Client: I have a nanobody designed against a chitosanase from Actinomycetes. How does it sit?

Target sequence: MSQGKKDGVGALGQFIYFDALVMHGPGSDHASFGGIRATARKHASPPSEGGDETEWLNAVLDARVKVVREEAAHDDTSRVDTEQRTFLKARNLDLRTPLVWRTYGDRYEIS

Starting nanobody: EVQLVESGGGLVQAGGFLRLSCELRGSPVSKYIMAWFRQAPGKEREFVAGMRKLTFYAEFVKGRFTISRDNAKSTVYLQMSSLKPEDTAIYFCARLRSLLYTNLEDGVDYWGRGTQVTVSS

Consultant: All structures and outcomes here are computational predictions, judged at the interface, rather than measurements. Numbering runs sequentially along each chain, without an antibody scheme.

The binder's Ile33 in CDR1 and Arg52, Lys53, Leu54 and Phe56 in CDR2 gather around the target helix bearing Val22 and Met23. In CDR3, Leu99 meets that same helix, Leu100 touches target Phe15 and Gln84, and Tyr101 hydrogen-bonds to target Arg79, which also has the binder's like-charged Arg97 against it. This design is our first reference.

Client: Binder Ile33 rests on target Val22 and Met23. What does Ile33 to Trp do?

Consultant: It is predicted to impair binding greatly. No reliable pose emerges, probably because the indole is too bulky for this spot.

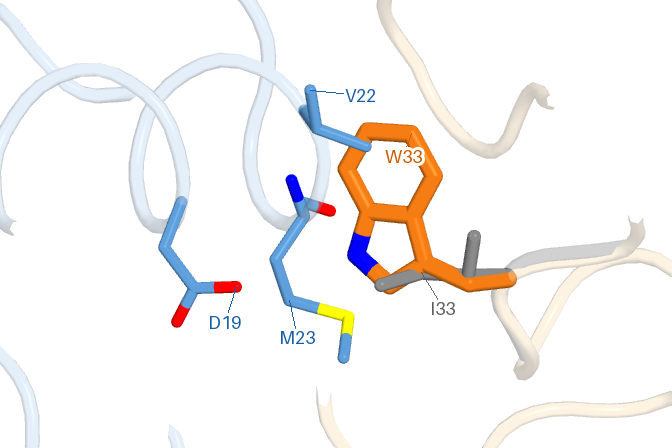
Ile33 to Trp, overlaid on the earlier pose near target Val22 and Met23, with the old side chain gray, the new orange and target residues blue. Throughout, dashed lines are the polar contacts of just the one model drawn; the text follows the consensus of the predictions, so the two can differ.

Client: And Lys31 to Arg in CDR1, where the lysine only grazes target Met23?

Consultant: That is predicted to improve binding. Arg31 forms a salt bridge with target Asp75, which its longer reach and broad charged tip may make easier. The pose shifts, and the binder's Phe56 and Leu100 leave target Tyr104 and Gln84, respectively. This variant becomes the reference.

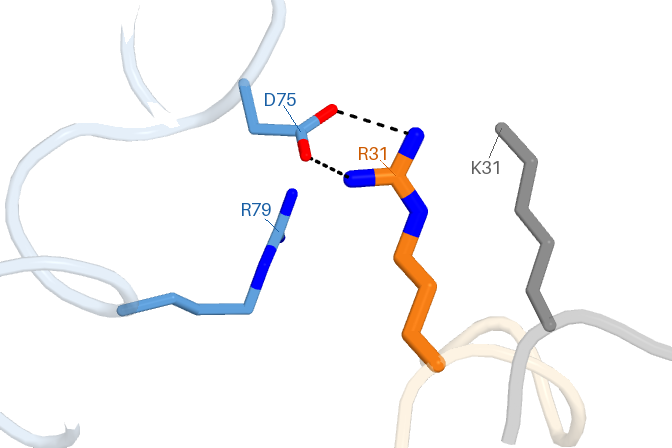
Lys31 to Arg, with target Asp75 and Arg79.

Client: Binder Leu99 lies against target Phe15, Phe18, Asp19 and Val22. What about Leu99 to Phe?

Consultant: The replacement is predicted to impair binding, and the pose becomes uncertain. A rigid ring may fit this helix face less well than leucine does.

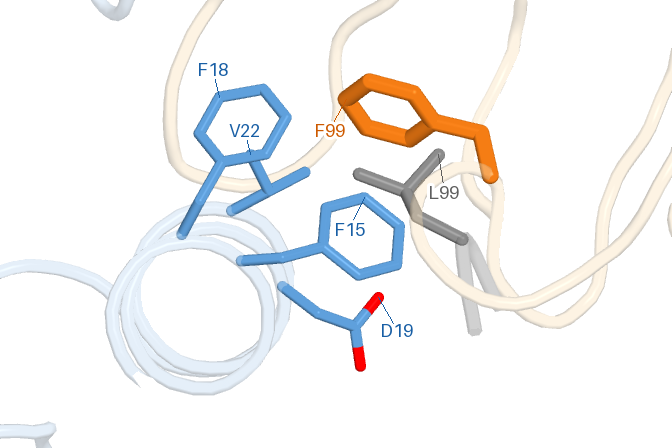
Leu99 to Phe, overlaid on the earlier pose by target Phe15, Phe18, Asp19 and Val22.

Client: Suppose we combine Arg31 to Lys, Arg97 to Leu and Leu99 to Pro. Arg31 pairs with target Asp75, Arg97 brushes Glu83, and Leu99 sits on the helix.

Consultant: Together they are predicted to impair binding. The salt bridge goes, Leu97 hardly reaches target Arg79, and Pro99 keeps target Phe18 and Asp19 but loses Phe15 and Val22. Either loss could be responsible.

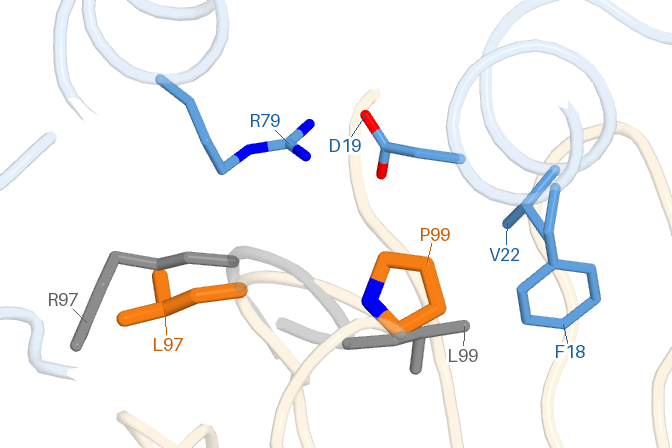
Leu99 to Pro and Arg97 to Leu, overlaid on the new pose with target Phe18, Asp19, Val22 and Arg79.

Client: What of Phe56 to Ser? That binder ring covers target Phe18 and Val22.

Consultant: Binding is predicted to be impaired, with no dependable pose. A small polar serine presumably leaves that hydrophobic patch uncovered.

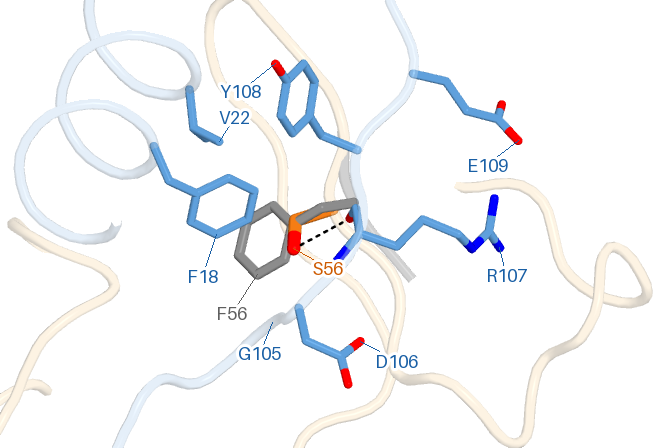
Phe56 to Ser, with target Phe18, Val22 and Tyr108.

Client: Binder Leu54 touches target Leu21, Val22 and Pro26. How does Leu54 to His fare?

Consultant: Predicted binding is essentially unchanged, so the reference stays. In a shifted pose, His54 keeps target Leu21 and Pro26, reaches Ile110 and Ser111, and hydrogen-bonds to the backbones of Val22 and Ser111. The extra contacts bring no net gain, suggesting this side chain matters little.

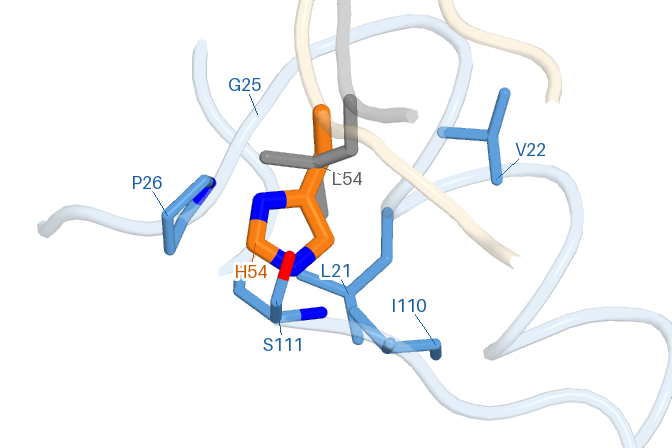
Leu54 to His, with target Leu21, Val22, Pro26, Ile110 and Ser111.

Client: Consider Phe56 to Leu, Tyr57 to Trp and Leu100 to Ile. Phe56 covers target Phe18 and Val22, Tyr57 has no stable contact, and Leu100 meets Phe15 and Phe87.

Consultant: This set is predicted to impair binding severely, and no convincing pose is found. Reshaping hydrophobic contacts in separate loops may be too disruptive, though no single replacement can be blamed.

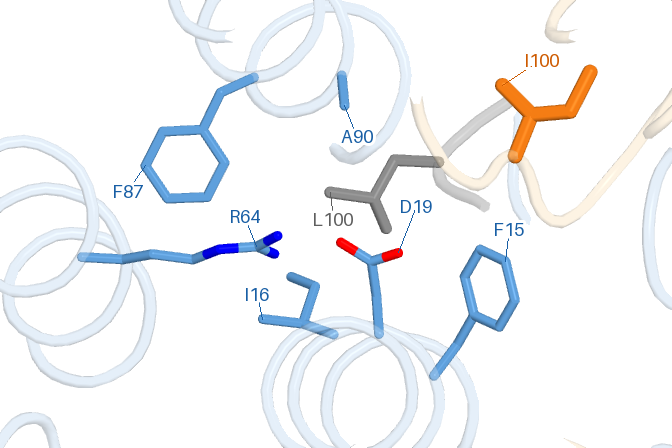
Leu100 to Ile, overlaid on the earlier pose near target Phe15 and Phe87.

Client: How about Arg52 to Asp, Leu54 to Phe and Leu99 to Tyr? All touch target Val22, and Arg52 also hydrogen-bonds to Met23's backbone.

Consultant: They are predicted to impair binding greatly, leaving the pose unresolved. Aspartate cannot donate arginine's hydrogen bond, and the rings may crowd the helix, but these effects cannot be separated.

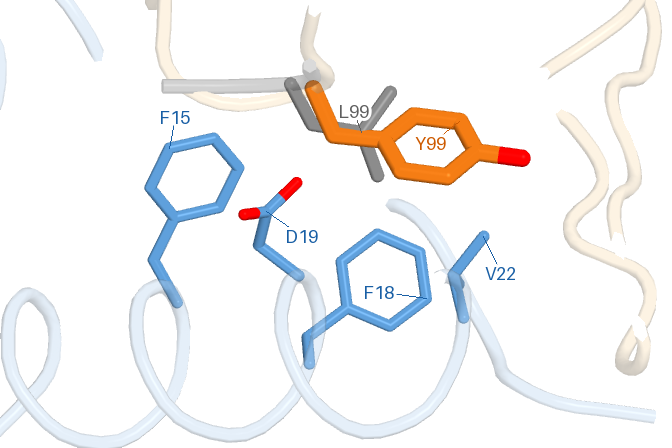
Leu99 to Tyr, overlaid on the earlier pose by target Phe15, Phe18, Asp19 and Val22.

Client: And Tyr57 to Gly, Arg97 to Ile and Tyr101 to Phe? Tyr57 makes no lasting contact, while Arg97 and Tyr101 only skim target Glu83 and Trp101, respectively.

Consultant: This combination is predicted to improve binding greatly and becomes the reference. Ile97 lies against target Thr103, Tyr104 and Tyr108, with a backbone hydrogen bond to Arg79. Phe101 settles on target Trp101, Tyr108 and Ile110, while Gly57 stays out of contact. Shedding a charge and a hydroxyl plausibly lets CDR3 nestle against these largely hydrophobic strands, though the credit belongs to the whole set.

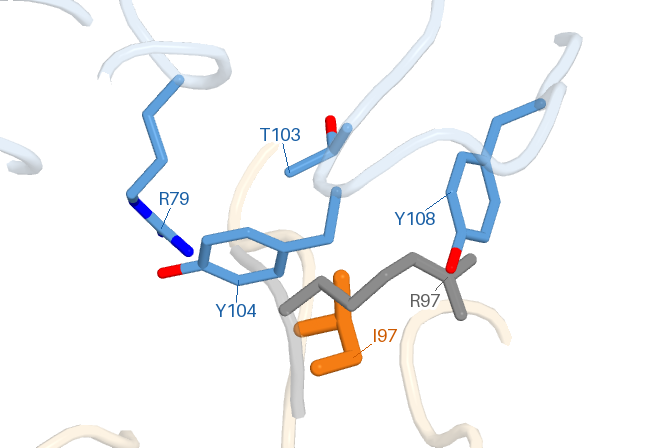
Arg97 to Ile, overlaid on the new pose with target Arg79, Thr103, Tyr104 and Tyr108.

Client: What about Tyr32 to Leu, Arg52 to Ala and Leu100 to Ile? Tyr32 contacts target Tyr104, Arg52 bonds to Met23's backbone, and Leu100 sits among target Phe15, Phe87, Leu95, Leu99 and Trp101.

Consultant: Binding is predicted to be strongly impaired. Leu32 lets go of Tyr104, Ala52 keeps its packing without the hydrogen bond, and Ile100 loses target Leu99. The binder's Phe56 and Phe101 also slip off target Phe18 and Tyr108, respectively, so the losses probably add up.

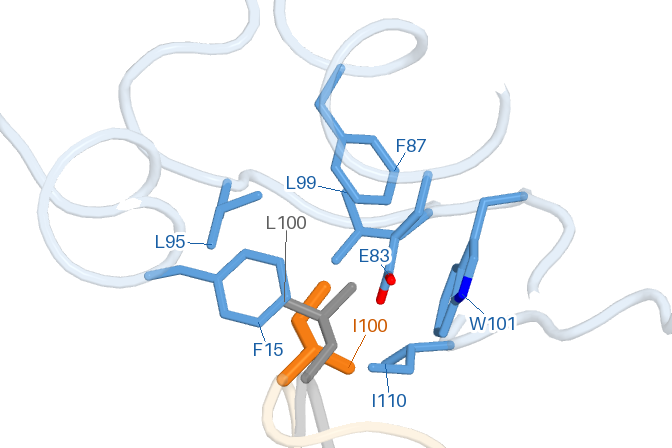
Leu100 to Ile, with target Phe15, Phe87, Leu95, Leu99 and Trp101.

Client: Take Lys53 to Ile, Leu54 to Asn and Leu99 to Gly. Lys53 and Leu54 make backbone hydrogen bonds with target Val22, and Leu99 lies on that helix.

Consultant: These are predicted to impair binding sharply, with no trustworthy pose. Glycine removes the side chain covering the helix, and the CDR2 replacements might disturb the backbone pairing.

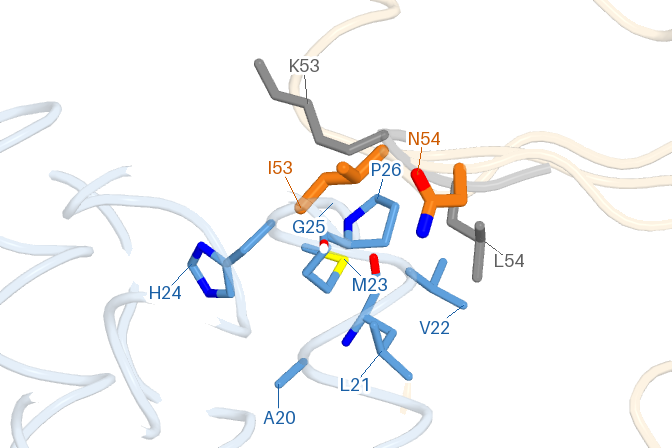
Leu54 to Asn and Lys53 to Ile, overlaid on the earlier pose along target Leu21 through Pro26.

Client: What happens with Arg52 to Trp, Leu99 to Phe and Leu100 to Val? Arg52 and Leu99 hold the Val22 helix, and Leu100 occupies the pocket by target Phe87.

Consultant: The variant is predicted to impair binding greatly, and its placement is uncertain. Phe99 was already unfavorable alone, and the other changes in size may compound that.

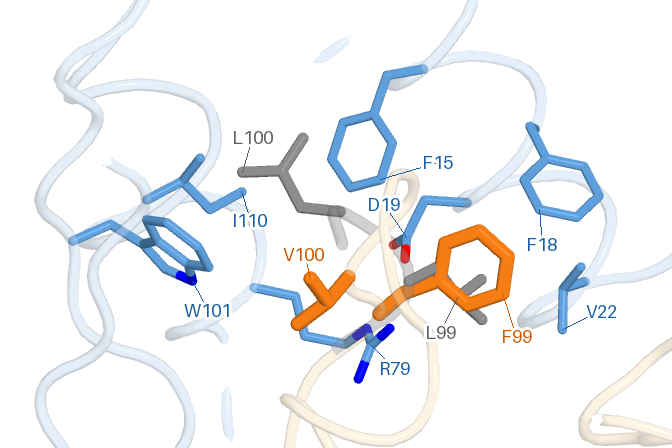
Leu99 to Phe and Leu100 to Val, overlaid on the earlier pose near target Phe15, Phe18 and Trp101.

Client: And Leu100 to Val alone, in that same pocket?

Consultant: By itself it is predicted to impair binding severely. The binder adopts a different pose, with Val100 against target Phe15, Ile16 and Asp19. Valine is probably too short to anchor the loop in the pocket.

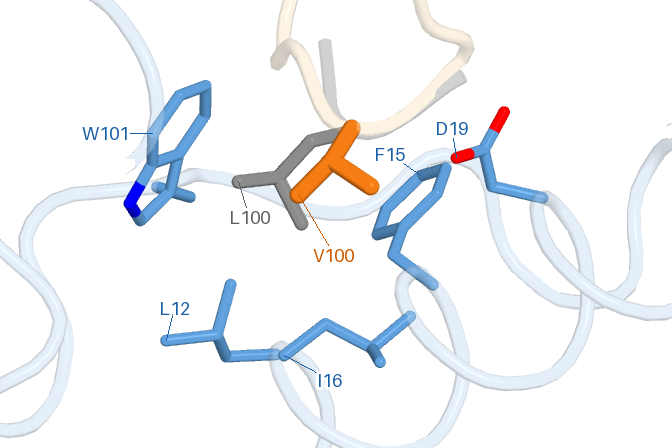
Leu100 to Val, overlaid on the new pose with target Phe15, Ile16 and Asp19.

Client: What about Leu54 to Ala? The leucine touches target Leu21, Val22 and Pro26, and its backbone bonds to Val22.

Consultant: This is predicted to improve binding, making it the reference. Ala54 gives up Pro26 but keeps Leu21 and the backbone bond. The contacts alone don't explain the gain. Perhaps the backbone does the work here, and a small side chain lets it settle.

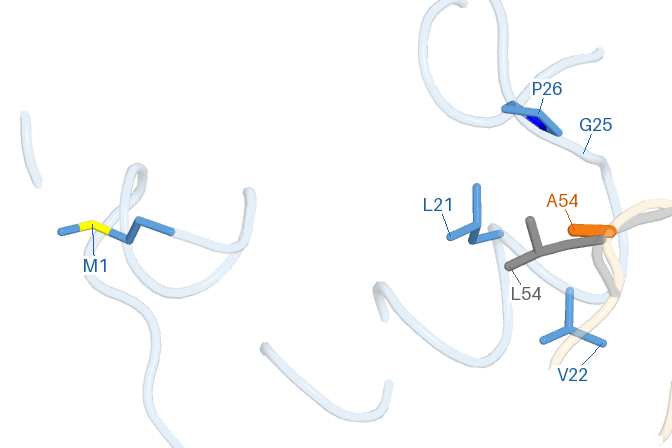
Leu54 to Ala, with target Leu21, Val22 and Pro26.

Client: Next door, Lys53 touches target Met23 and His24 and pairs its backbone with Val22. What does Lys53 to Gln do?

Consultant: It is predicted to impair binding. Gln53 retains all those contacts, and binder Arg31 even picks up target His74, so the contacts leave this unexplained.

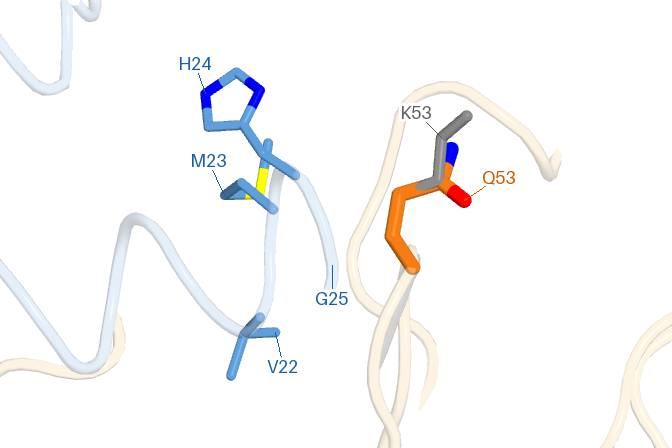
Lys53 to Gln, with target Val22, Met23 and His24.

Client: Binder Ile97 rests on target Thr103, Tyr104 and Tyr108 and bonds to Arg79. How does Ile97 to Glu compare?

Consultant: Binding is predicted to be greatly impaired. Glu97 scarcely touches Arg79 despite their opposite charges. The pose shifts, and the binder's Tyr32, Ile33 and Leu100 each lose packing. Burying a carboxylate against aromatic rings is likely too costly.

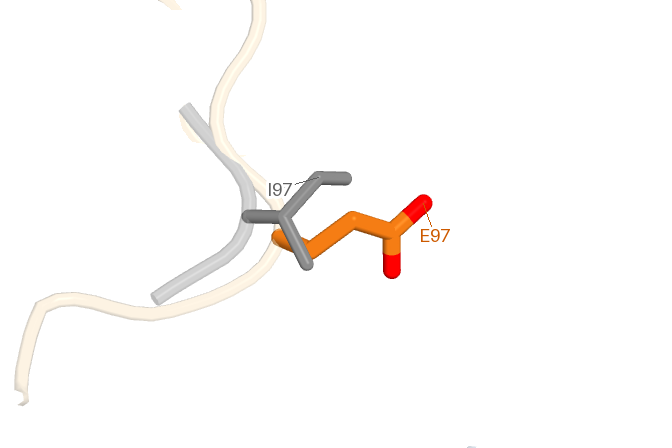
Ile97 to Glu, overlaid on the new pose.

Client: And Leu99 to Lys, where the binder's leucine covers target Phe15, Phe18 and Val22?

Consultant: That is predicted to impair binding heavily. Lys99 leaves the patch and just grazes target Glu83, while the binder shifts and loses its salt bridge to Asp75. This hydrophobic face seems to reject a charge.

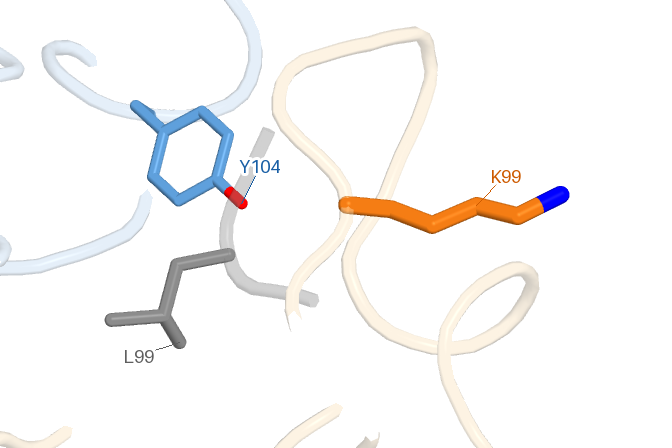
Leu99 to Lys, overlaid on the new pose with target Tyr104.

Client: What does Leu100 to Ile do on its own? The leucine contacts target Phe15, Phe87, Leu95 and Trp101.

Consultant: It is predicted to impair binding. Ile100 keeps the same partners, but binder Phe101 loses target Tyr108. Branching next to the backbone, which valine shares, may nudge the loop out of place.

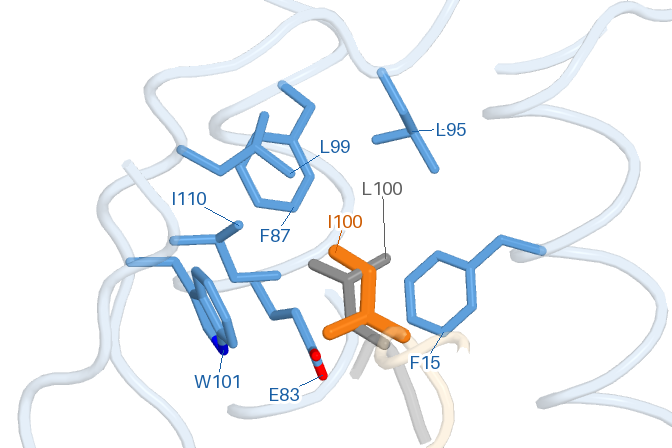
Leu100 to Ile, with target Phe15, Phe87, Leu95 and Trp101.

Client: What about Arg31 to Ile, Ile33 to Ser and Leu100 to Met? Arg31 pairs with target Asp75, Ile33 covers Val22 and Met23, and Leu100 fills its pocket.

Consultant: Jointly they are predicted to impair binding greatly. Ile31 loses the salt bridge, and Ser33 hardly reaches its old partners. Met100 keeps the pocket contacts, which points toward CDR1 as the cause without proving it.

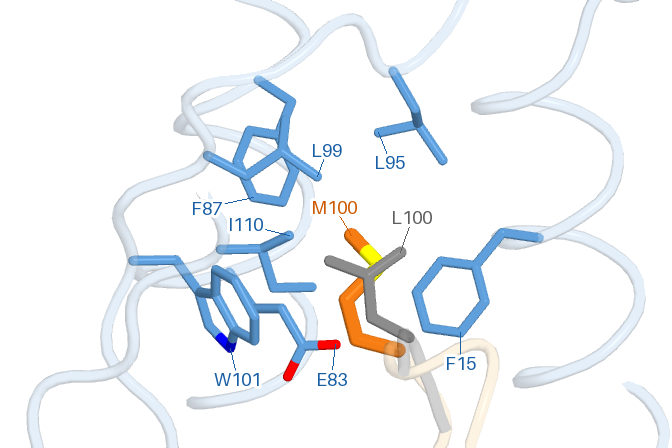
Leu100 to Met, with target Phe15, Phe87, Leu95 and Trp101.

Client: Which design comes out best overall?

Consultant: The one carrying Lys31 to Arg, Leu54 to Ala, Tyr57 to Gly, Arg97 to Ile and Tyr101 to Phe. It is predicted to improve binding greatly over the start, with a confidently modelled interface.

Its sequence: EVQLVESGGGLVQAGGFLRLSCELRGSPVSRYIMAWFRQAPGKEREFVAGMRKATFGAEFVKGRFTISRDNAKSTVYLQMSSLKPEDTAIYFCARLISLLFTNLEDGVDYWGRGTQVTVSS

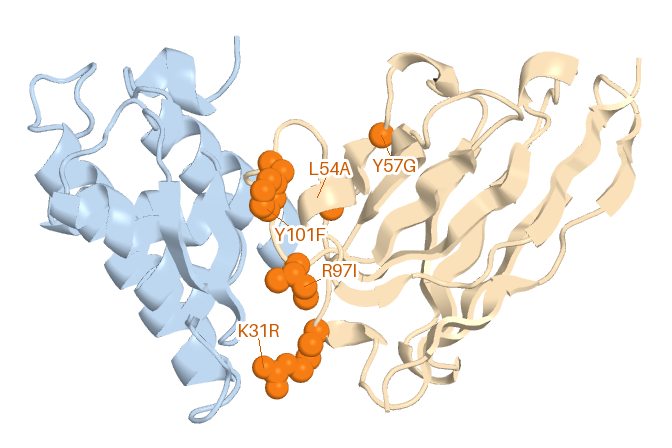
The final complex, with the target pale blue, the binder pale orange and side chains that differ from the start as orange spheres.

Client: So what does this target want from a binder?

Consultant: The predictions favor close-fitting hydrophobic side chains, supported by a few polar contacts. In CDR3, that means Leu99 on target Phe15, Phe18 and Val22, Leu100 in the pocket by Phe87 and Trp101, and Ile97 and Phe101 together against the strands around Tyr108.

Around target Val22 and Met23, they favor keeping the binder's Ile33, Phe56 and hydrogen-bonding Arg52, with Lys53 and a small Ala54 pairing through their backbones. Arg31 supplies the salt bridge to target Asp75.

They disfavor glutamate at binder position 97, lysine or phenylalanine at 99, valine or isoleucine at 100, tryptophan at 33, serine at 56 and glutamine at 53. On the hydrophobic patches, shape appears to matter as much as hydrophobicity, and buried charge is best avoided.